Engineer: The target is an Alteromonadaceae regulator of ribonuclease activity B domain-containing protein: MLGIDTFPEDDQTSQILAEMAESGIDLSQEMKIDFIGAFEFKETAEEAIKIVESLVISGRQFETVKLAKPEFGGGVELIASLTLVPTQEVITEIDDAFTTCIENLRGYSDGWGVELEM

The starting nanobody, numbered sequentially along its chain: QVQLQESGGGLVQAGGSLRLSCAASEHTASLYAMGWFRQAPGKEREFVAAIKLRRGDTYYADSVKGRFTISRDNAKRTQYLQMSSLKPEDTAVYYCAAERIGLRSGGLYPWDYWGQGTQVTVSS

Co-folded model of the target and the binder:
Amino acid sequence: MLGIDTFPEDDQTSQILAEMAESGIDLSQEMKIDFIGAFEFKETAEEAIKIVESLVISGRQFETVKLAKPEFGGGVELIASLTLVPTQEVITEIDDAFTTCIENLRGYSDGWGVELEM
Amino acid sequence: QVQLQESGGGLVQAGGSLRLSCAASEHTASLYAMGWFRQAPGKEREFVAAIKLRRGDTYYADSVKGRFTISRDNAKRTQYLQMSSLKPEDTAVYYCAAERIGLRSGGLYPWDYWGQGTQVTVSS
């Protein structure tokens, strides 16, 4: 049953979602998803906030955009978050648009993740 | 469930080099980062180096910058720490660690998986 694959074999997003489900995360529920950008300079990251806040992807907008200090290394993280049911199609669409936007602003897209409470 | 196994530790003279390896037991698609920490006797575990898996960006503690290089063999699920110009202060147990995508606590990426450690001893 789990061998039924509606996505390409090298689809990293589908594999990440499957591993999350194996870890006990219920992917049928809405959850807060963070998309992470990395910037070398705080000023560049600050300029990016309003642009990322205004980004619309198939009728969705990020609910919060904030800056944070990276866990390791220097620079600044930009964290753009929204609540959705995380399907491969939706995640890929948002990740692609976010990545394009961030790279145009001299940042790097650093991936995405589910925000869970401890 | 990812399991991590370090190798390559040992005894080396000051000024020498060692290469540590960390192999993952299974596919690492769900990992955000892999890295190295070290712990000397009586001291807290400290960050050494990390590599973010999406873009391959690398990060180093100031105490090792310019002497240590982290790298990854994408095909082999293995990361490496090349250590050069070793000093007695580098003596520690070195731990491989990995951080998952998808589980965050208050904006932090907790390191979820740890190896058992490998001893590096740098003699003067």

Analyst: All structures and binding effects here are computed estimates, untested by experiment.

Engineer: The first nanobody variant has phenylalanine in place of Tyr32 and Tyr59, and glycine in place of Ser105. Is it predicted to retain less affinity than the start?

Analyst: No, about the same, so the start remains the running best. Phe32 loses tyrosine's hydrogen bond to target Asp110, though binder Arg55 gains a salt bridge there. Phe59 still lies against target Phe72 and Gly73, suggesting that its hydroxyl is dispensable. Position 105 makes no lasting contact either way.

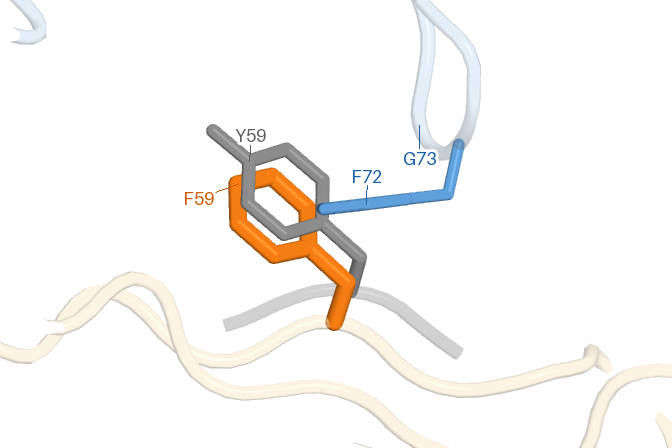
Phenylalanine in place of Tyr59 beside target Phe72 and Gly73, with the old side chain gray, the new one orange and target residues blue. Here and below, any dashes link polar atoms that lie close in one sampled model; the text goes by what most predictions agree on, which may be fewer bonds.

Engineer: Claim: glutamate in place of Tyr59, with glutamine in place of Tyr109, gives a better binder. Agree or disagree?

Analyst: Disagree; predicted binding is worse, and both edits are dropped. The tyrosines rested on target Phe72, Gly73 and Ile36, where polar replacements may fit poorly. The variant has no reliable modelled placement, so its contacts are unknown.

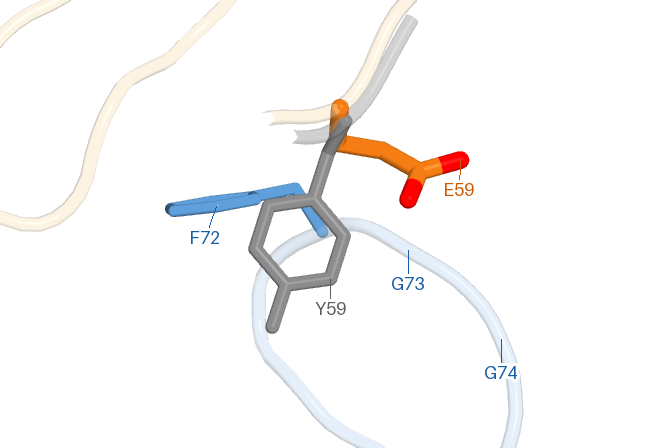
Glutamate in place of Tyr59, with target Phe72, Gly73 and Gly74.

Engineer: Is binding impaired by serine in place of Leu108?

Analyst: Not at all; it's predicted to be greatly enhanced, making this the running best. Neither side chain holds a steady target contact, yet the surrounding CDR3 loop gains: Gly102 pairs backbones with target Trp112, and Arg104 forms a salt bridge with target Glu115. Binder Ala29 and Ser30 lose some contacts with the target's helix. Perhaps the smaller, polar serine lets CDR3 settle differently.

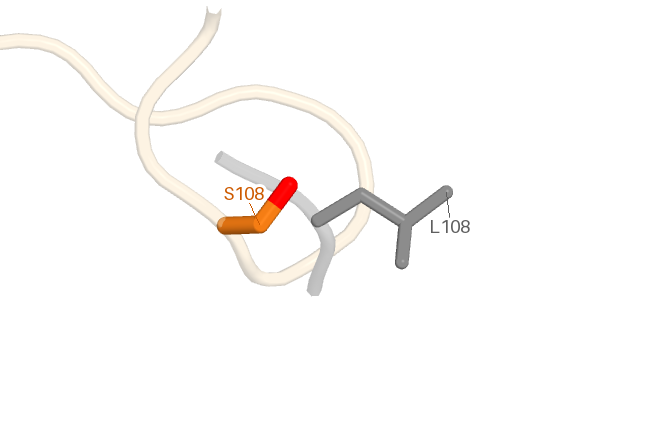
Serine in place of Leu108, with no target residue near enough to draw.

Engineer: Would serine in place of Glu99, tyrosine in place of Ile101 and histidine in place of Arg104 be expected to raise or lower binding?

Analyst: Lower it sharply, most likely, so none is kept. Ser99 removes a like charge near target Glu71, and Tyr101 reaches beyond target Ile16 to the Gly111–Gly113 strand. But His104 only grazes the target, losing arginine's salt bridges to Asp34 and Glu115 and its backbone bonds to Val114 and Leu116. That loss is the likeliest cause, though it isn't isolated.

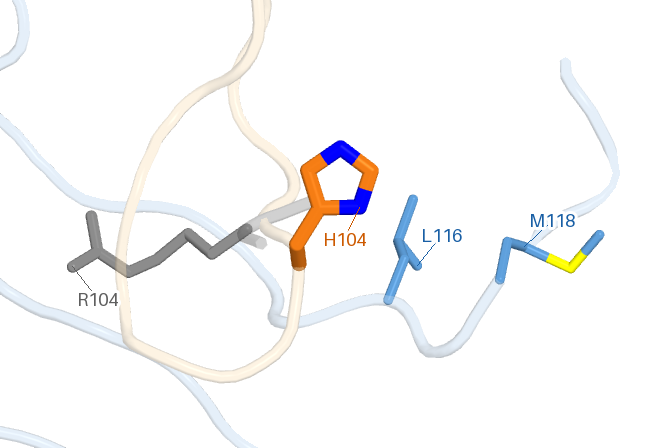
Histidine in place of Arg104 near target Leu116 and Met118, with the old binder overlaid on the new pose.

Engineer: With aspartate in place of Ala29 and glutamine in place of Glu99, does predicted binding go down?

Analyst: No, it goes up, and this becomes the running best. Position 29 in CDR1 keeps its backbone hydrogen bond to target Gln12. Glu99 sat close to another negative charge, target Glu71, whereas neutral Gln99 hydrogen-bonds to it. Turning repulsion into attraction plausibly helps, but the edits share the credit.

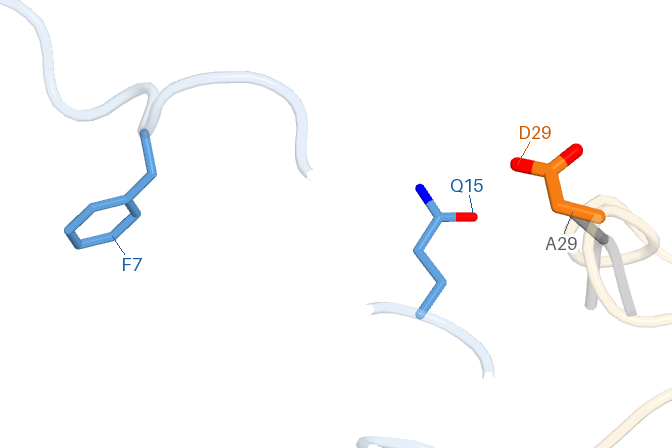
Aspartate in place of Ala29, with target Phe7 and Gln15.

Engineer: Does the variant with valine in place of Met34 retain less affinity than the running best?

Analyst: No, predicted affinity is about the same, and methionine stays. Neither residue engages the target steadily; this position usually faces a nanobody's core. A new hydrogen bond from binder Gln1 to target Glu22 brings no evident benefit.

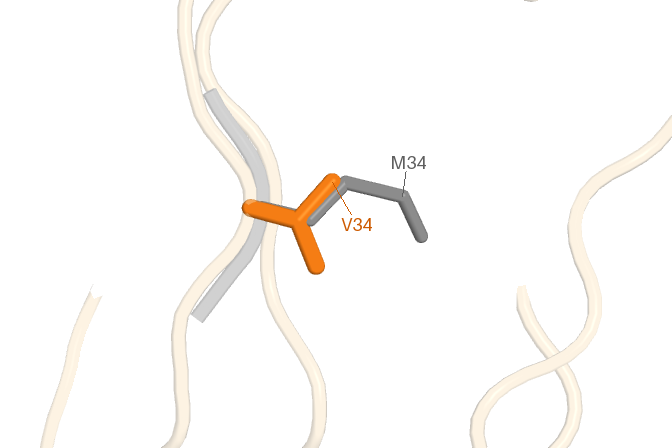
Valine in place of Met34, with no target residue close enough to show.

Engineer: Claim: threonine in place of Tyr59, tryptophan in place of Ser105 and valine in place of Trp111 improve binding. Agree or disagree?

Analyst: Disagree; predicted binding is far worse, and all are discarded. Binder Tyr59 and Trp111 both pressed against target Phe72, and Trp111 hydrogen-bonded to target Glu71. Smaller side chains may leave that patch uncovered, while tryptophan could crowd the spot where Ser105 skimmed target Glu115, Leu116 and Met118. Without a dependable modelled complex, both ideas are tentative.

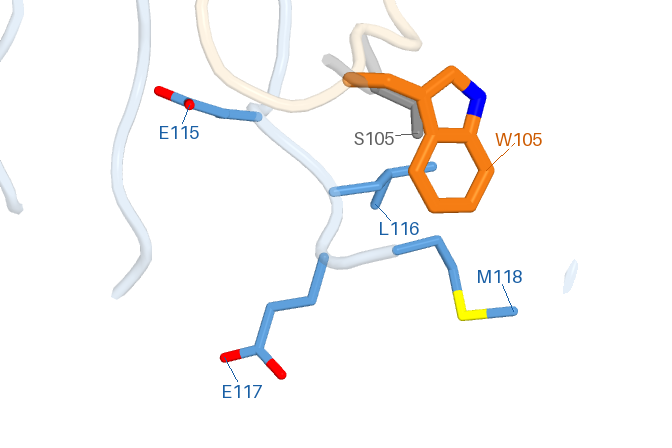
Tryptophan in place of Ser105, with target Glu115, Leu116, Glu117 and Met118.

Engineer: Is binding impaired by arginine in place of Tyr59 and histidine in place of Arg100?

Analyst: No, it's predicted to be preserved, and the running best stands. Arg59 still lies against target Phe72 and adds a salt bridge and hydrogen bond with target Glu71. His100 gives up arginine's salt bridge to target Glu19. Gain and loss may cancel.

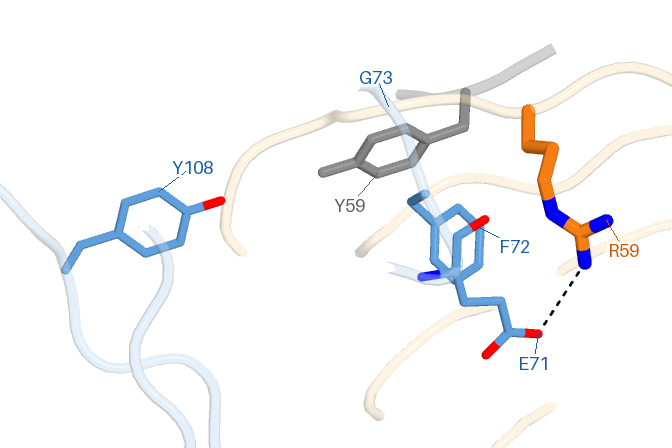
Arginine in place of Tyr59, with target Glu71, Phe72, Gly73 and Tyr108.

Engineer: Would asparagine in place of Tyr32 be expected to raise or lower binding?

Analyst: Lower it, most likely, so it is set aside. Tyr32 both leaned on target Asp110 and hydrogen-bonded to it; the shorter asparagine scarcely reaches it. Since the Phe32 variant held level without that bond, ring bulk may matter more than the hydroxyl.

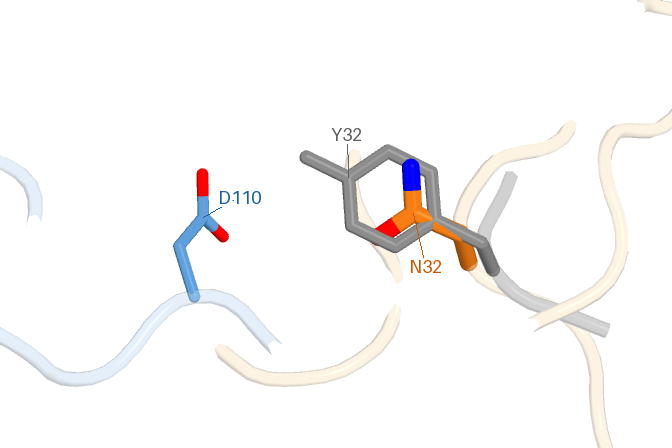
Asparagine in place of Tyr32, with target Asp110.

Engineer: With histidine in place of Tyr32, lysine in place of Arg54 and serine in place of Ile101, does predicted binding go down?

Analyst: No, it goes up, giving a new running best. His32 keeps a ring against target Asp110, without the hydrogen bond. Lys54 in CDR2 bonds to target Ser109, whose backbone arginine had bound, and Ser101 still touches target Ile16. Nearby, binder Leu103 gains contact with target Met20, and Arg100 bonds to the backbone of target Glu19, though Gly102 loses its pairing with target Trp112. No single edit can be credited.

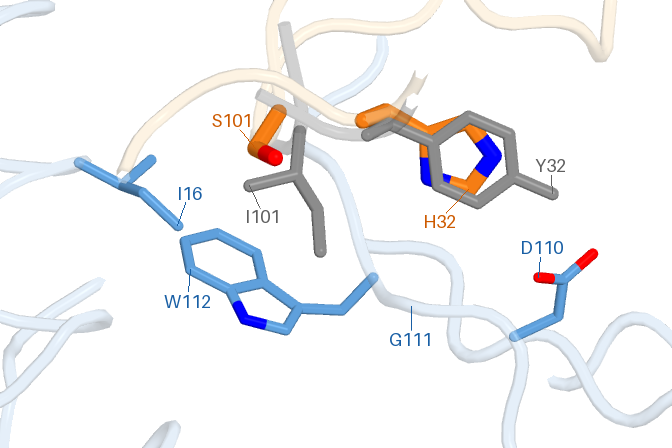
Serine in place of Ile101 and histidine in place of Tyr32, with target Ile16, Asp110, Gly111 and Trp112.

Engineer: Does the variant with threonine in place of Lys54 retain less affinity?

Analyst: No, it's computed to retain about the same, and lysine stays. Threonine trades the hydrogen bond to target Ser109 for one to neighbouring Asp110, suggesting that a positive charge is optional here.

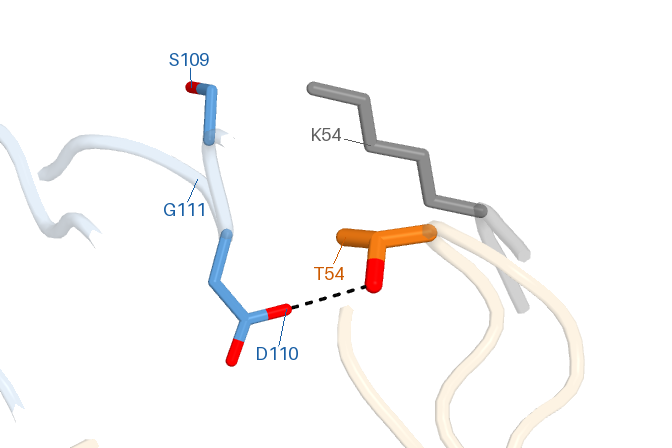
Threonine in place of Lys54, with target Ser109, Asp110 and Gly111.

Engineer: Claim: glycine in place of Ser101, with arginine in place of Leu103, makes a better binder. Agree or disagree?

Analyst: Disagree; the prediction is about equal, so neither is adopted. Glycine nearly loses touch with target Ile16. Arginine keeps leucine's contacts with target Met20 and Leu116, loses Ile25, and hydrogen-bonds to target Ser23 and the Glu19 backbone. Its long hydrocarbon stem probably stands in for leucine.

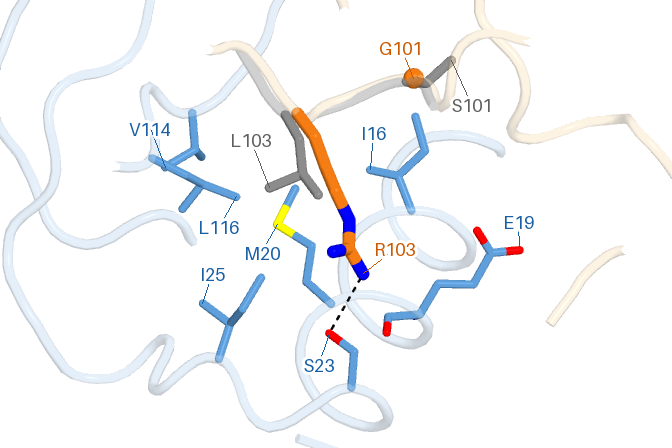
Arginine in place of Leu103 and glycine in place of Ser101, with target Ile16, Glu19, Met20, Ser23, Ile25, Val114 and Leu116.

Engineer: Is binding impaired by methionine in place of Tyr59 and alanine in place of Arg104?

Analyst: Yes, it's predicted to be impaired, and both are dropped. Met59 keeps target Phe72 but loses Gly73. Ala104 retains a backbone bond to target Val114, but loses the one to Leu116, the packing against Ile36 and the salt bridges to Asp34 and Glu115. Both variants lacking Arg104 fare worse, which points to that arginine, although each carries other edits.

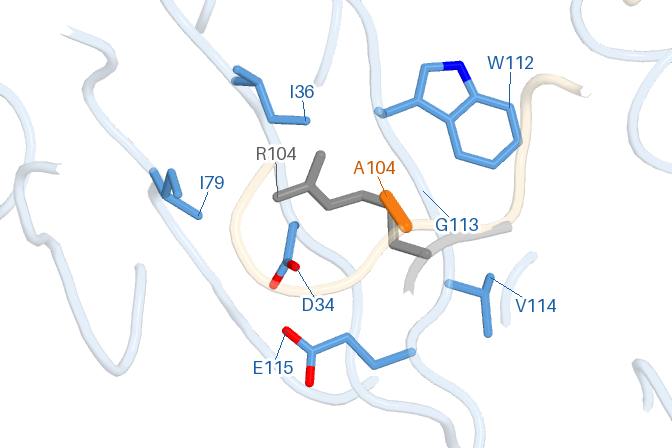
Alanine in place of Arg104, with target Asp34, Ile36, Ile79 and Trp112 through Glu115.

Engineer: Would glutamate in place of Asp29 be expected to raise or lower binding?

Analyst: Neither; it would likely leave binding unchanged, so aspartate stays. The hydrogen bond to target Gln12 comes from the binder's backbone, which may explain why side-chain length matters little.

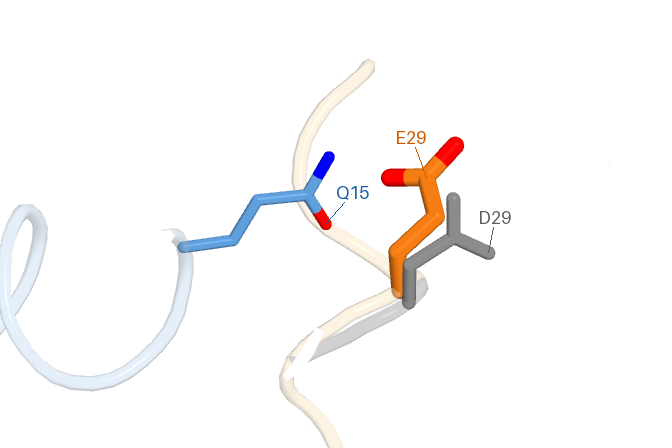
Glutamate in place of Asp29, with target Gln15.

Engineer: With threonine in place of Ala50, does predicted binding go down?

Analyst: No, it stays level, and alanine is kept. Both side chains sit against target Phe72, so there seems to be room for a little more bulk, with no evident reward.

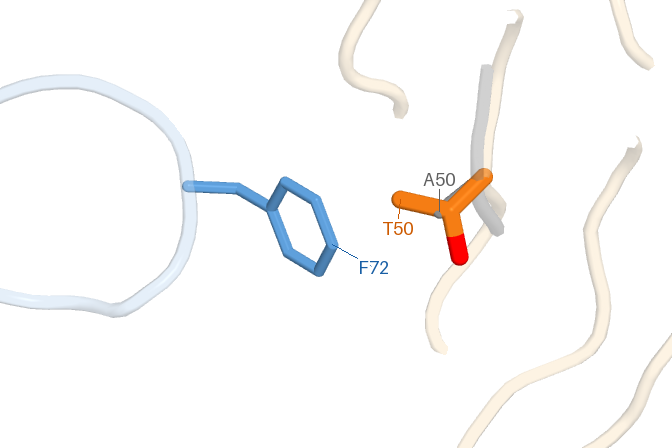
Threonine in place of Ala50, with target Phe72.

Engineer: Which design is best overall?

Analyst: The one carrying Asp29, His32, Lys54, Gln99, Ser101 and Ser108, predicted to bind far better than the start: QVQLQESGGGLVQAGGSLRLSCAASEHTDSLHAMGWFRQAPGKEREFVAAIKLKRGDTYYADSVKGRFTISRDNAKRTQYLQMSSLKPEDTAVYYCAAQRSGLRSGGSYPWDYWGQGTQVTVSS

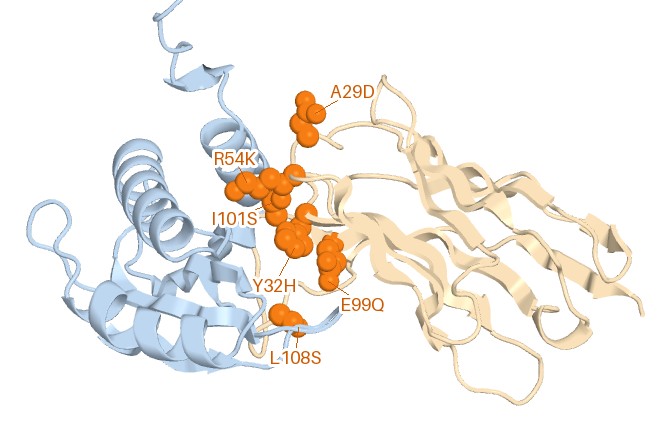
The final complex, with the target pale blue, the binder pale orange and side chains that differ from the start as orange spheres.

Engineer: What does this target want from a binder?

Analyst: The predictions favor a CDR3 that pairs backbones with the target's Val114–Leu116 stretch, with Arg104 bridging target Asp34 and Glu115. Binder position 103 suits a side chain with enough hydrocarbon to cover target Met20 and Leu116. At binder position 108, serine is strongly favored over leucine, apparently indirectly.

Target Phe72 is surrounded by binder Phe47, Ala50, Tyr59 and Trp111, and variants with phenylalanine or arginine at 59 also hold up. Near the target's acids, the predictions favor a neutral hydrogen-bonding residue at binder position 99 for Glu71, and a ring at 32 beside the salt bridge from binder Lys52 to Asp110. Binder positions 29, 34, 50 and 54 tolerate the modest swaps tried.

They argue against asparagine at binder position 32 and, less certainly because those edits come in groups, against replacing Arg104, leaving a negative charge facing target Glu71, or stripping the aromatic side chains from binder positions 59, 109 and 111 in combination.